The target is the lipoyl-binding domain of the glycine cleavage system H protein from *Methylacidiphilum infernorum*.

Target sequence: VATVGITEHAQRELSDIVYIELPKVGERFNQKAVVGVVESVKAASDLYAPVSGEILAVNTQLVEQPSLINSNPYGEGWIFKMK

Starting binder: PSEEERRLAEIRIEMRELLLEMAEENGLLTSSLKEASEYDEDGEIKYLDFYFVDDDGDEVVFRVRLEGDEVIIEVEFYEPGSDEPEGEAWLRDD

Co-folded model of the target and the binder:
Amino acid sequence: VATVGITEHAQRELSDIVYIELPKVGERFNQKAVVGVVESVKAASDLYAPVSGEILAVNTQLVEQPSLINSNPYGEGWIFKMK
Amino acid sequence: PSEEERRLAEIRIEMRELLLEMAEENGLLTSSLKEASEYDEDGEIKYLDFYFVDDDGDEVVFRVRLEGDEVIIEVEFYEPGSDEPEGEAWLRDD
Repeated sequence: VATVGITEHAQRELSDIVYIELPKVGERFNQKAVVGVVESVKAASDLYAPVSGEILAVNTQLVEQPSLINSNPYGEGWIFKMK
Repeated sequence: PSEEERRLAEIRIEMRELLLEMAEENGLLTSSLKEASEYDEDGEIKYLDFYFVDDDGDEVVFRVRLEGDEVIIEVEFYEPGSDEPEGEAWLRDD
């Protein structure tokens, strides 16, 4: 099981994140496939699967608090889990 | 060698085996693997880098580092000829 998020560098490049589209649990993606979208005050950017696999969980806290990606990208700002 | 250097050497061996094993699964050419190390000011290894190329010629970079007891893998995707990644993500094996 792998926990996935965007890097500190990526969140800094995007600036304040205000919205996210999360993938659905059970969906399967190939590496580099678009799994969702992150919208910041600056731009919208696609989220890519870092490896092929099936989505096991998503961080639903990001629906109400997408800024967790900015404040704690490697902890509370995790986005999804896959296998 | 320091304890940290020894641990990183062990992690490099384990990570190489893991990444090669999954390379075909993820469309990465196992023959394209290249490895590098990035060092901090003190000469200690800060990152272990693993570079692959996929069938389309896109570069995928796995940058491995330690955060306490956890191994963090940062994944960057590059289009051919680009020096800007089209995507950056991290993953942690639980």

Every structure and binding outcome described here is computed, and no measured affinity stands behind any of them.

## L91A/R92N

The starting design is the running best here. Both mutations fall on the binder's strand 5. Leu91 rests against the target's Pro50. Arg92 pairs backbone to backbone with target Thr3, and its side chain hydrogen-bonds to the backbone of target Tyr74.

In simulations of the complex with the target, the L91A/R92N variant is predicted to bind less favorably than the running best, which stays as it was. The mutant's interface is not placed with confidence, so its new contacts cannot be read. Alanine is much smaller than leucine and probably covers Pro50 less well, but R92N could equally be responsible.

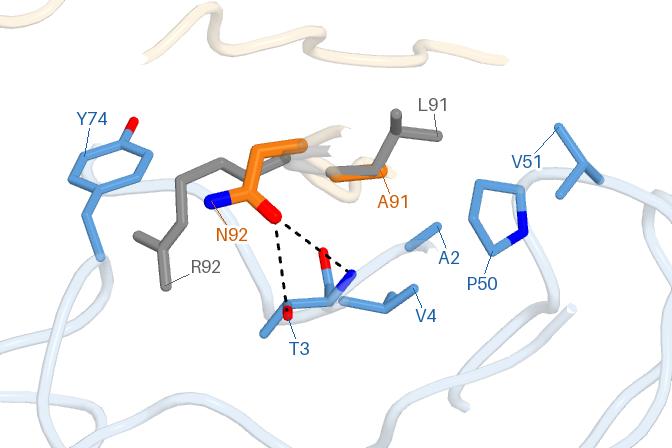
L91A and R92N beside the target's Thr3, Pro50 and Tyr74, with old side chains in gray, new ones in orange and target residues in blue. Each close-up shows one of several predicted models, with close polar atoms joined by dashes; some don't hold up in repeat predictions, and the text doesn't count them.

## F77L/R92E

Phe77, on the binder's strand 4, lies against the target's Gln31, Lys32 and Pro50. Arg92 is the strand 5 residue that bonds to target Thr3 and Tyr74.

What F77L/R92E produces, where the target is concerned, is predicted to be far weaker binding. The running best is kept. Again the model settles on no reliable arrangement, so neither new side chain can be assigned a contact. A likely factor is the loss of the aromatic ring at 77, though the reversed charge at 92 may matter as much.

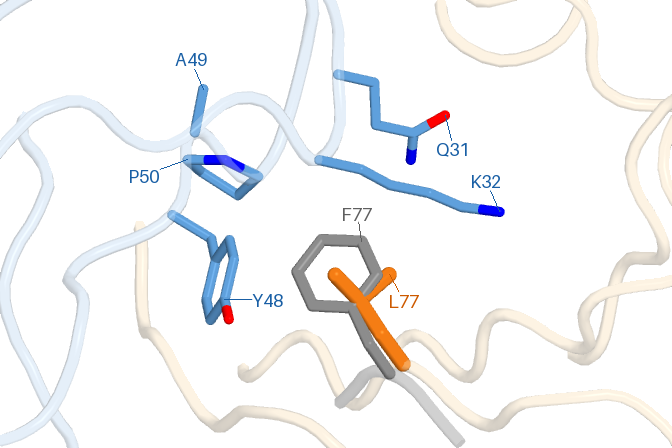
F77L beside the target's Gln31, Lys32 and Pro50.

## R65D/L91Y

Arg65, on the binder's strand 3, makes only slight contact with target Tyr74. Leu91 still rests on target Pro50.

The R65D/L91Y form of the binder is predicted to grip the target more tightly, and it becomes the running best. Tyr91 now covers the target's Ala2 and Val51 as well as Pro50, while Asp65 has no lasting contact. Nearby, the binder's Ala89 gains contact with Pro50 and Arg92 with Thr3, whereas Glu88 loses its contact with His9. The larger, aromatic tyrosine plausibly suits this nonpolar patch better than leucine, but R65D came with it and its share is unknown.

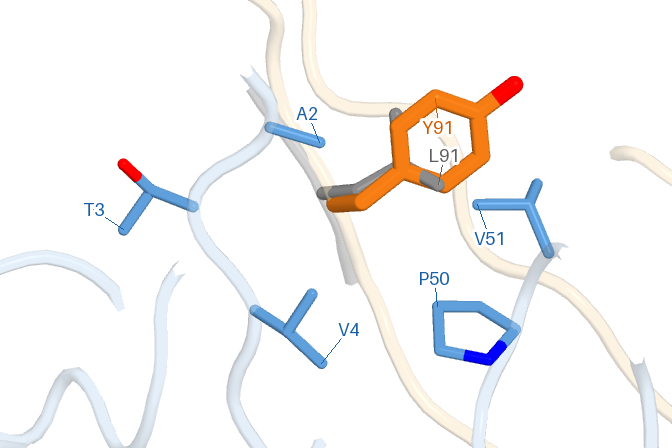
L91Y beside the target's Ala2, Pro50 and Val51.

## E74N/E88K

Glu74, on strand 4, sits against target Thr7 and hydrogen-bonds to target Tyr74. Glu88, on strand 5, touches the target's Thr7 and Ala10.

In simulations of the complex with the target, the E74N/E88K variant is predicted to bind much less favorably than the running best, which is retained. No trustworthy pose emerges for the mutant. Both mutations remove a negative charge, and asparagine is also shorter than glutamate. Either change could contribute, and this pair does not separate them.

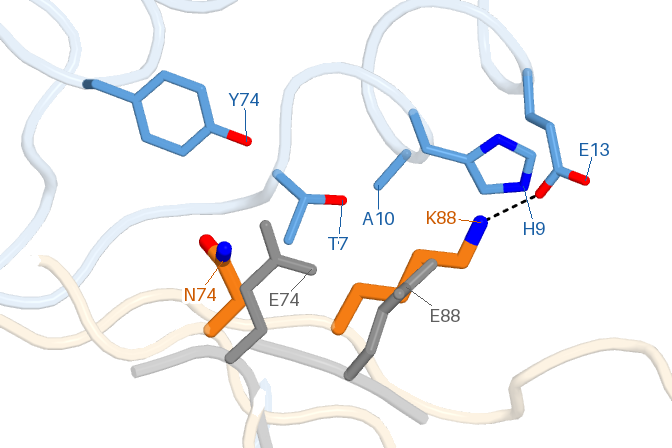
E74N and E88K beside the target's Thr7, Ala10 and Tyr74.

## M22T/D55K

Met22, on the binder's helix 1, packs against target Val51. Asp55 lies in a loop and has no lasting contact with the target.

What M22T/D55K produces, where the target is concerned, is predicted to be tighter binding, and both mutations are carried forward in the new running best. Thr22 only grazes Val51, and Lys55 remains clear of the target. The contacts therefore do not explain the predicted gain, nor do they show which mutation brings it.

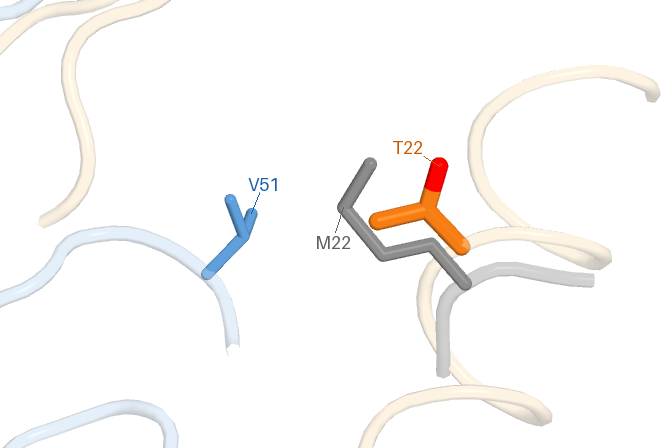
M22T beside the target's Val51.

## N26F/F62L

Asn26, on helix 1, packs on the target's Gln31 and Val51 and hydrogen-bonds to Ser52, both to its backbone and to its side chain. Phe62, on strand 3, just reaches target Gln31.

The N26F/F62L form of the binder is predicted to grip the target far less tightly, so the running best stands. The altered interface is too uncertain to describe. Phenylalanine cannot make the side-chain hydrogen bonds that asparagine makes with Ser52, which probably hurts. F62L may add to the loss.

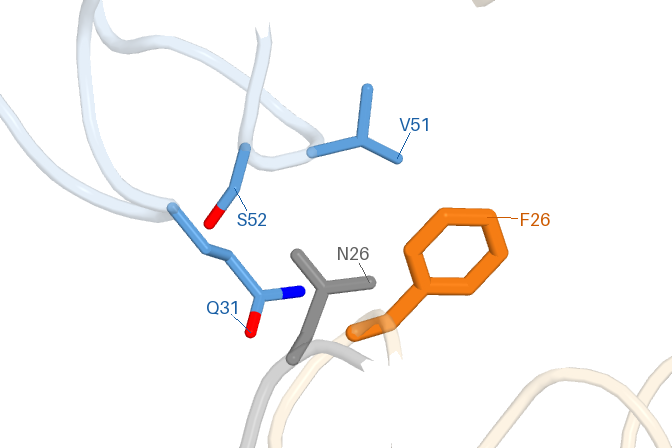
N26F beside the target's Gln31, Val51 and Ser52.

## Y39L/D94N

Tyr39, on the binder's strand 1, has no lasting contact with the target. Asp94, at the chain's end, pairs through its backbone with target Val1, hydrogen-bonds to target Thr3 and forms a salt bridge with target Lys81.

In simulations of the complex with the target, the Y39L/D94N variant is predicted to bind less favorably than the running best, which is unchanged. Asn94 keeps its bonds to Val1 and Thr3 but loses the salt bridge, while Leu39 still touches nothing on the target. Losing a negative charge near Lys81 is a reasonable explanation, although Y39L could act indirectly.

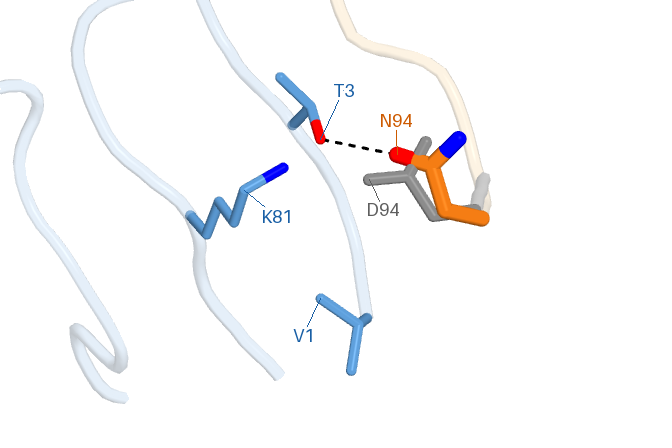
D94N beside the target's Val1, Thr3 and Lys81.

## F62V/E74L

Phe62 has its slight contact with target Gln31. Glu74 packs on target Thr7 and hydrogen-bonds to target Tyr74.

What F62V/E74L produces, where the target is concerned, is predicted to be far weaker binding, and neither mutation is kept. The mutant's contacts cannot be assigned with confidence. Leucine has no polar end with which to replace glutamate's, a plausible cost at 74. The smaller side chain at 62 may also matter.

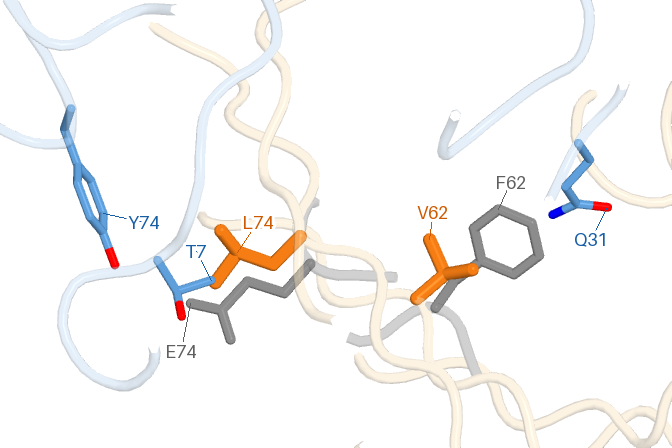
F62V and E74L beside the target's Thr7, Gln31 and Tyr74.

## E74D/E88Y

Glu74 holds the same contacts with target Thr7 and Tyr74. Glu88 hydrogen-bonds to target Thr7.

The E74D/E88Y form of the binder is predicted to grip the target far less tightly, leaving the running best in place. Asp74 has only a faint contact with Thr7 and no bond to Tyr74. Tyr88 packs on target Ala10 instead of bonding to Thr7, and the binder's Glu86 loses its backbone hydrogen bond to target Tyr48. Aspartate keeps the charge of glutamate but is shorter, which may be why it falls short, though E88Y changes the same area.

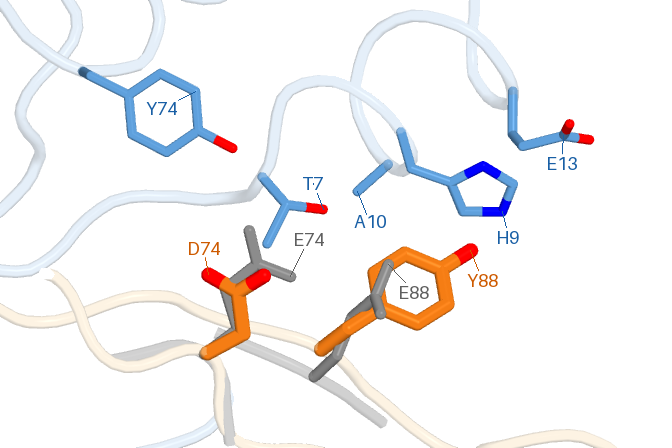
E74D and E88Y beside the target's Thr7, Ala10 and Tyr74.

## W90T/Y91M

Trp90, on strand 5, touches the target's Thr3, Val4, Gly5, Ile6, Thr7, Pro73, Tyr74 and Trp78. Its backbone pairs with Gly5, and its side chain hydrogen-bonds to the backbone of Ile6 and Pro73. Next to it, Tyr91 covers the target's Ala2, Pro50 and Val51.

In simulations of the complex with the target, the W90T/Y91M variant is predicted to bind much less favorably than the running best, which remains. The model offers no dependable view of the new contacts. Threonine is far too small to fill tryptophan's broad footprint, a likely source of much of the loss, but Y91M also removes an aromatic ring.

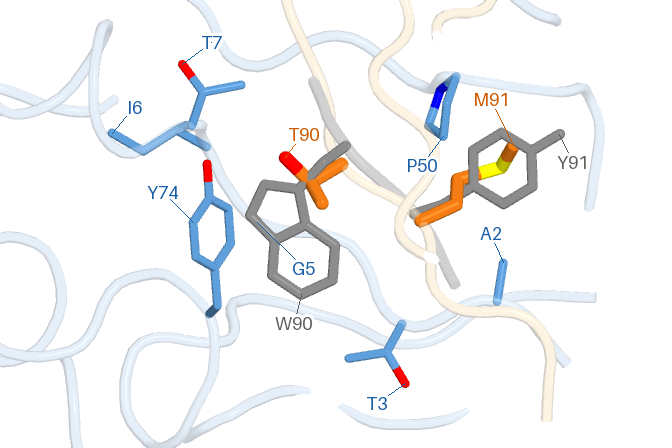
W90T and Y91M beside the target's Thr3, Gly5, Ile6, Thr7, Pro50 and Tyr74.

## F77R/Y91N

In the running best, Phe77 packs on the target's Gln31, Lys32, Tyr48 and Pro50. Tyr91 again lies over Ala2, Pro50 and Val51.

What F77R/Y91N produces, where the target is concerned, is predicted to be far weaker binding. The running best carries on. The mutant's interface is not resolved with confidence. Both mutations replace an aromatic side chain with a polar one, and arginine also brings positive charge close to target Lys32, so a loss is unsurprising. Their separate effects remain unknown.

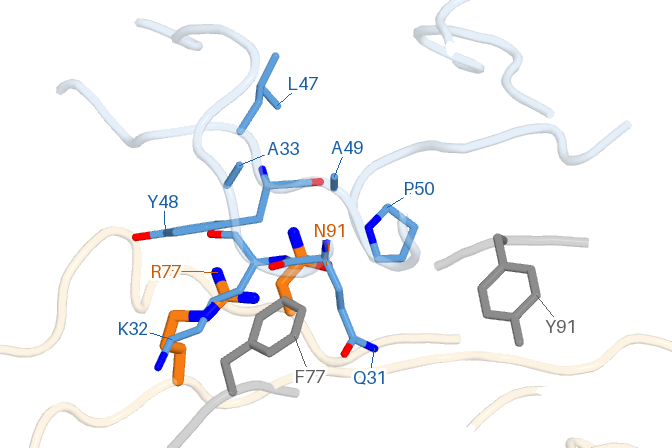
F77R and Y91N, laid onto the earlier design's pose, beside the target's Gln31, Lys32, Tyr48 and Pro50.

## D58S/A89T

Asp58, on strand 3, forms a salt bridge with target Lys32. Ala89, on strand 5, packs on target Pro50.

The D58S/A89T form of the binder is predicted to grip the target less tightly, and the running best is kept. Ser58 still hydrogen-bonds to Lys32, and Thr89 brushes several target residues without settling on any. The binder's Glu86 loses its bonds to Lys32 and Tyr48, while Glu79 gains a salt bridge with Lys32 and Glu88 gains bonds to Thr7 and His9. With gains and losses this mixed, the contacts give no clear reason. Serine's lack of charge opposite Lys32 is one candidate.

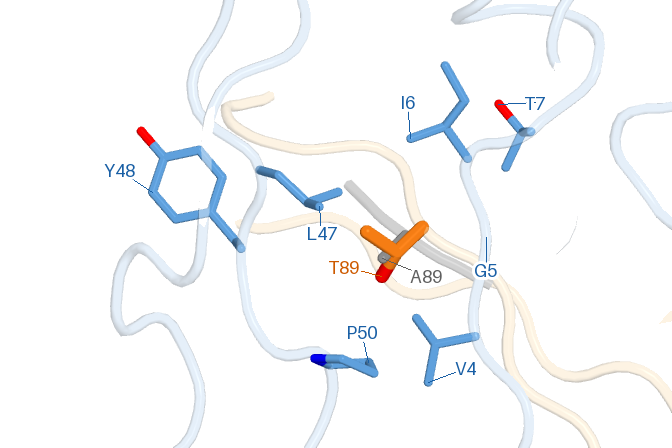
A89T beside the target's Val4, Gly5, Ile6, Thr7, Leu47, Tyr48 and Pro50.

## I72M/R92W

Ile72, on strand 4, packs on target Tyr74. Arg92 pairs through its backbone with target Thr3, packs on it, and uses its side chain to hydrogen-bond to the backbone of Tyr74.

In simulations of the complex with the target, the I72M/R92W variant is predicted to bind much less favorably than the running best, which holds its place. Met72 still packs on Tyr74. Trp92 keeps only the backbone pairing with Thr3. Around it, the binder's Glu74 loses its bond to Tyr74, and Asp94 loses its bonds to Thr3 and Lys81. Tryptophan lacks arginine's positive charge and does not replace its bond to Tyr74, which probably matters, though I72M is not cleared.

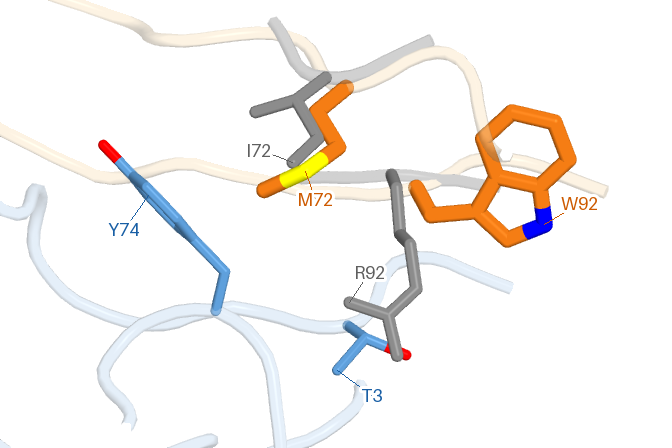
I72M and R92W beside the target's Thr3 and Tyr74.

## E74Q/D94E

Glu74 packs on target Thr7 and bonds to target Tyr74. Asp94 bonds to Val1 and Thr3 and forms the salt bridge with Lys81.

What E74Q/D94E produces, where the target is concerned, is predicted to be essentially unaltered binding, and the running best is not replaced. Gln74 keeps the contact with Thr7 but not the bond to Tyr74. Glu94 keeps its bonds to Val1 and Thr3 and packs on Thr3, but no salt bridge with Lys81 appears. Both replacements are mild: glutamine is polar and about as long as glutamate, and Glu94 retains the negative charge.

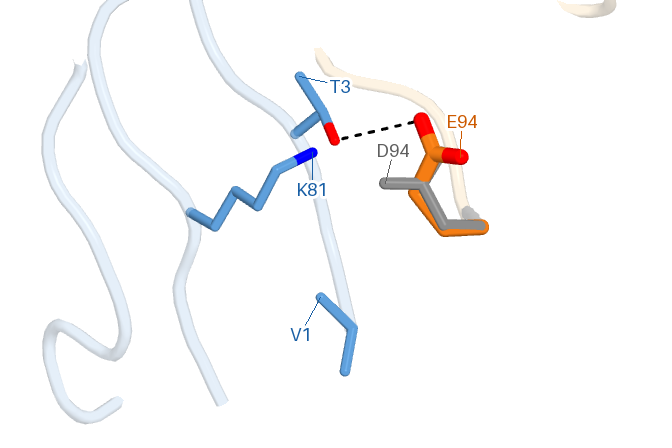
D94E beside the target's Val1, Thr3 and Lys81.

## Y91M/D93L

Tyr91 covers the target's Ala2, Pro50 and Val51. Asp93, also on strand 5, makes slight contact with target Val1.

The Y91M/D93L form of the binder is predicted to grip the target less tightly, so the running best stays. Met91 still packs on Pro50 and Val51 but no longer on Ala2, where Leu93 now packs instead. The lost aromatic ring at 91 is a plausible cause, with D93L a possible contributor.

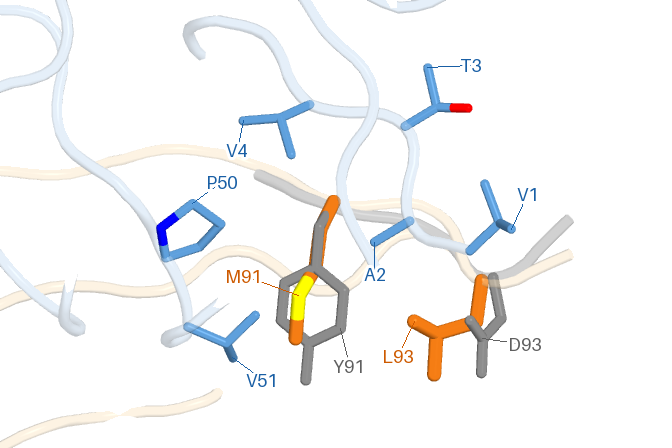
Y91M and D93L beside the target's Val1, Ala2, Pro50 and Val51.

## E74Q/D93E

Glu74 has its contacts with target Thr7 and Tyr74, and Asp93 its slight one with Val1.

In simulations of the complex with the target, the E74Q/D93E variant is predicted to bind about as favorably as the running best, which is retained. Gln74 again packs on Thr7 without the bond to Tyr74, and Glu93 touches Val1 as lightly as aspartate did. Size and polarity change little at 74, and charge is preserved at 93, which fits the small effect.

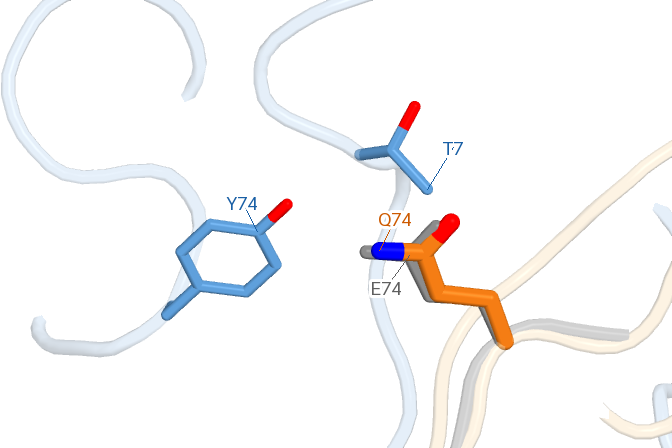
E74Q beside the target's Thr7 and Tyr74.

## The final design

The overall best is the starting design plus R65D, L91Y, M22T and D55K. It is predicted to bind far better than the start.

Final binder: PSEEERRLAEIRIEMRELLLETAEENGLLTSSLKEASEYDEDGEIKYLDFYFVDKDGDEVVFRVDLEGDEVIIEVEFYEPGSDEPEGEAWYRDD

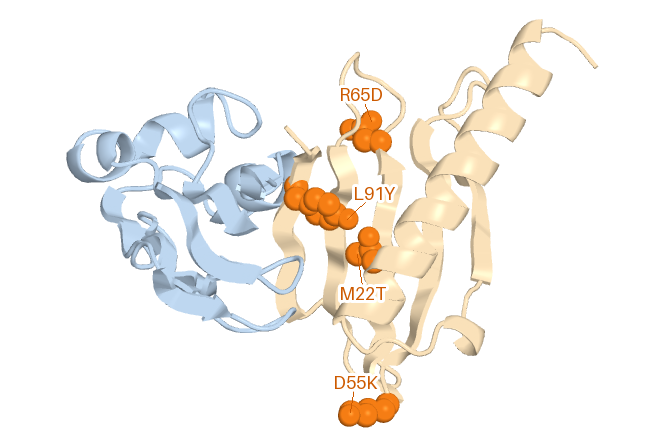
The whole final complex, with the target in pale blue, the binder in pale orange and the side chains that differ from the start as orange spheres.

## What this target wants from a binder

The predictions favor a binder whose strand 5 runs along the target's first residues. Trp90 is its broadest contact and should stay large and aromatic. At 91, tyrosine is the best supported choice over Ala2, Pro50 and Val51; alanine, asparagine and methionine all appear in mutants predicted to be weaker. Arg92 should stay, since asparagine, glutamate and tryptophan there all accompany predicted losses.

Phe77 should remain aromatic against Gln31, Lys32 and Pro50, and Asn26 should keep its polar grip on Ser52. Phe62 is also best left alone, though its contact is too slight to say why. Position 74 wants a long polar side chain: glutamine is predicted to serve about as well as glutamate, so the bond to target Tyr74 seems dispensable, while asparagine, aspartate and leucine all accompany large predicted losses. Acids suit positions 58 and 94, near Lys32 and Lys81, and at 94 the charge seems to matter more than a visible salt bridge. Glu88 is best kept acidic, and Ala89 small.

What to avoid is shrinking the aromatic residues, placing positive charge near Lys32, or trading Asn26 for a greasy side chain. Because every mutation was made in a pair, these lessons about single positions remain provisional. The predicted gain with M22T/D55K is a further caution, since visible contacts do not account for everything.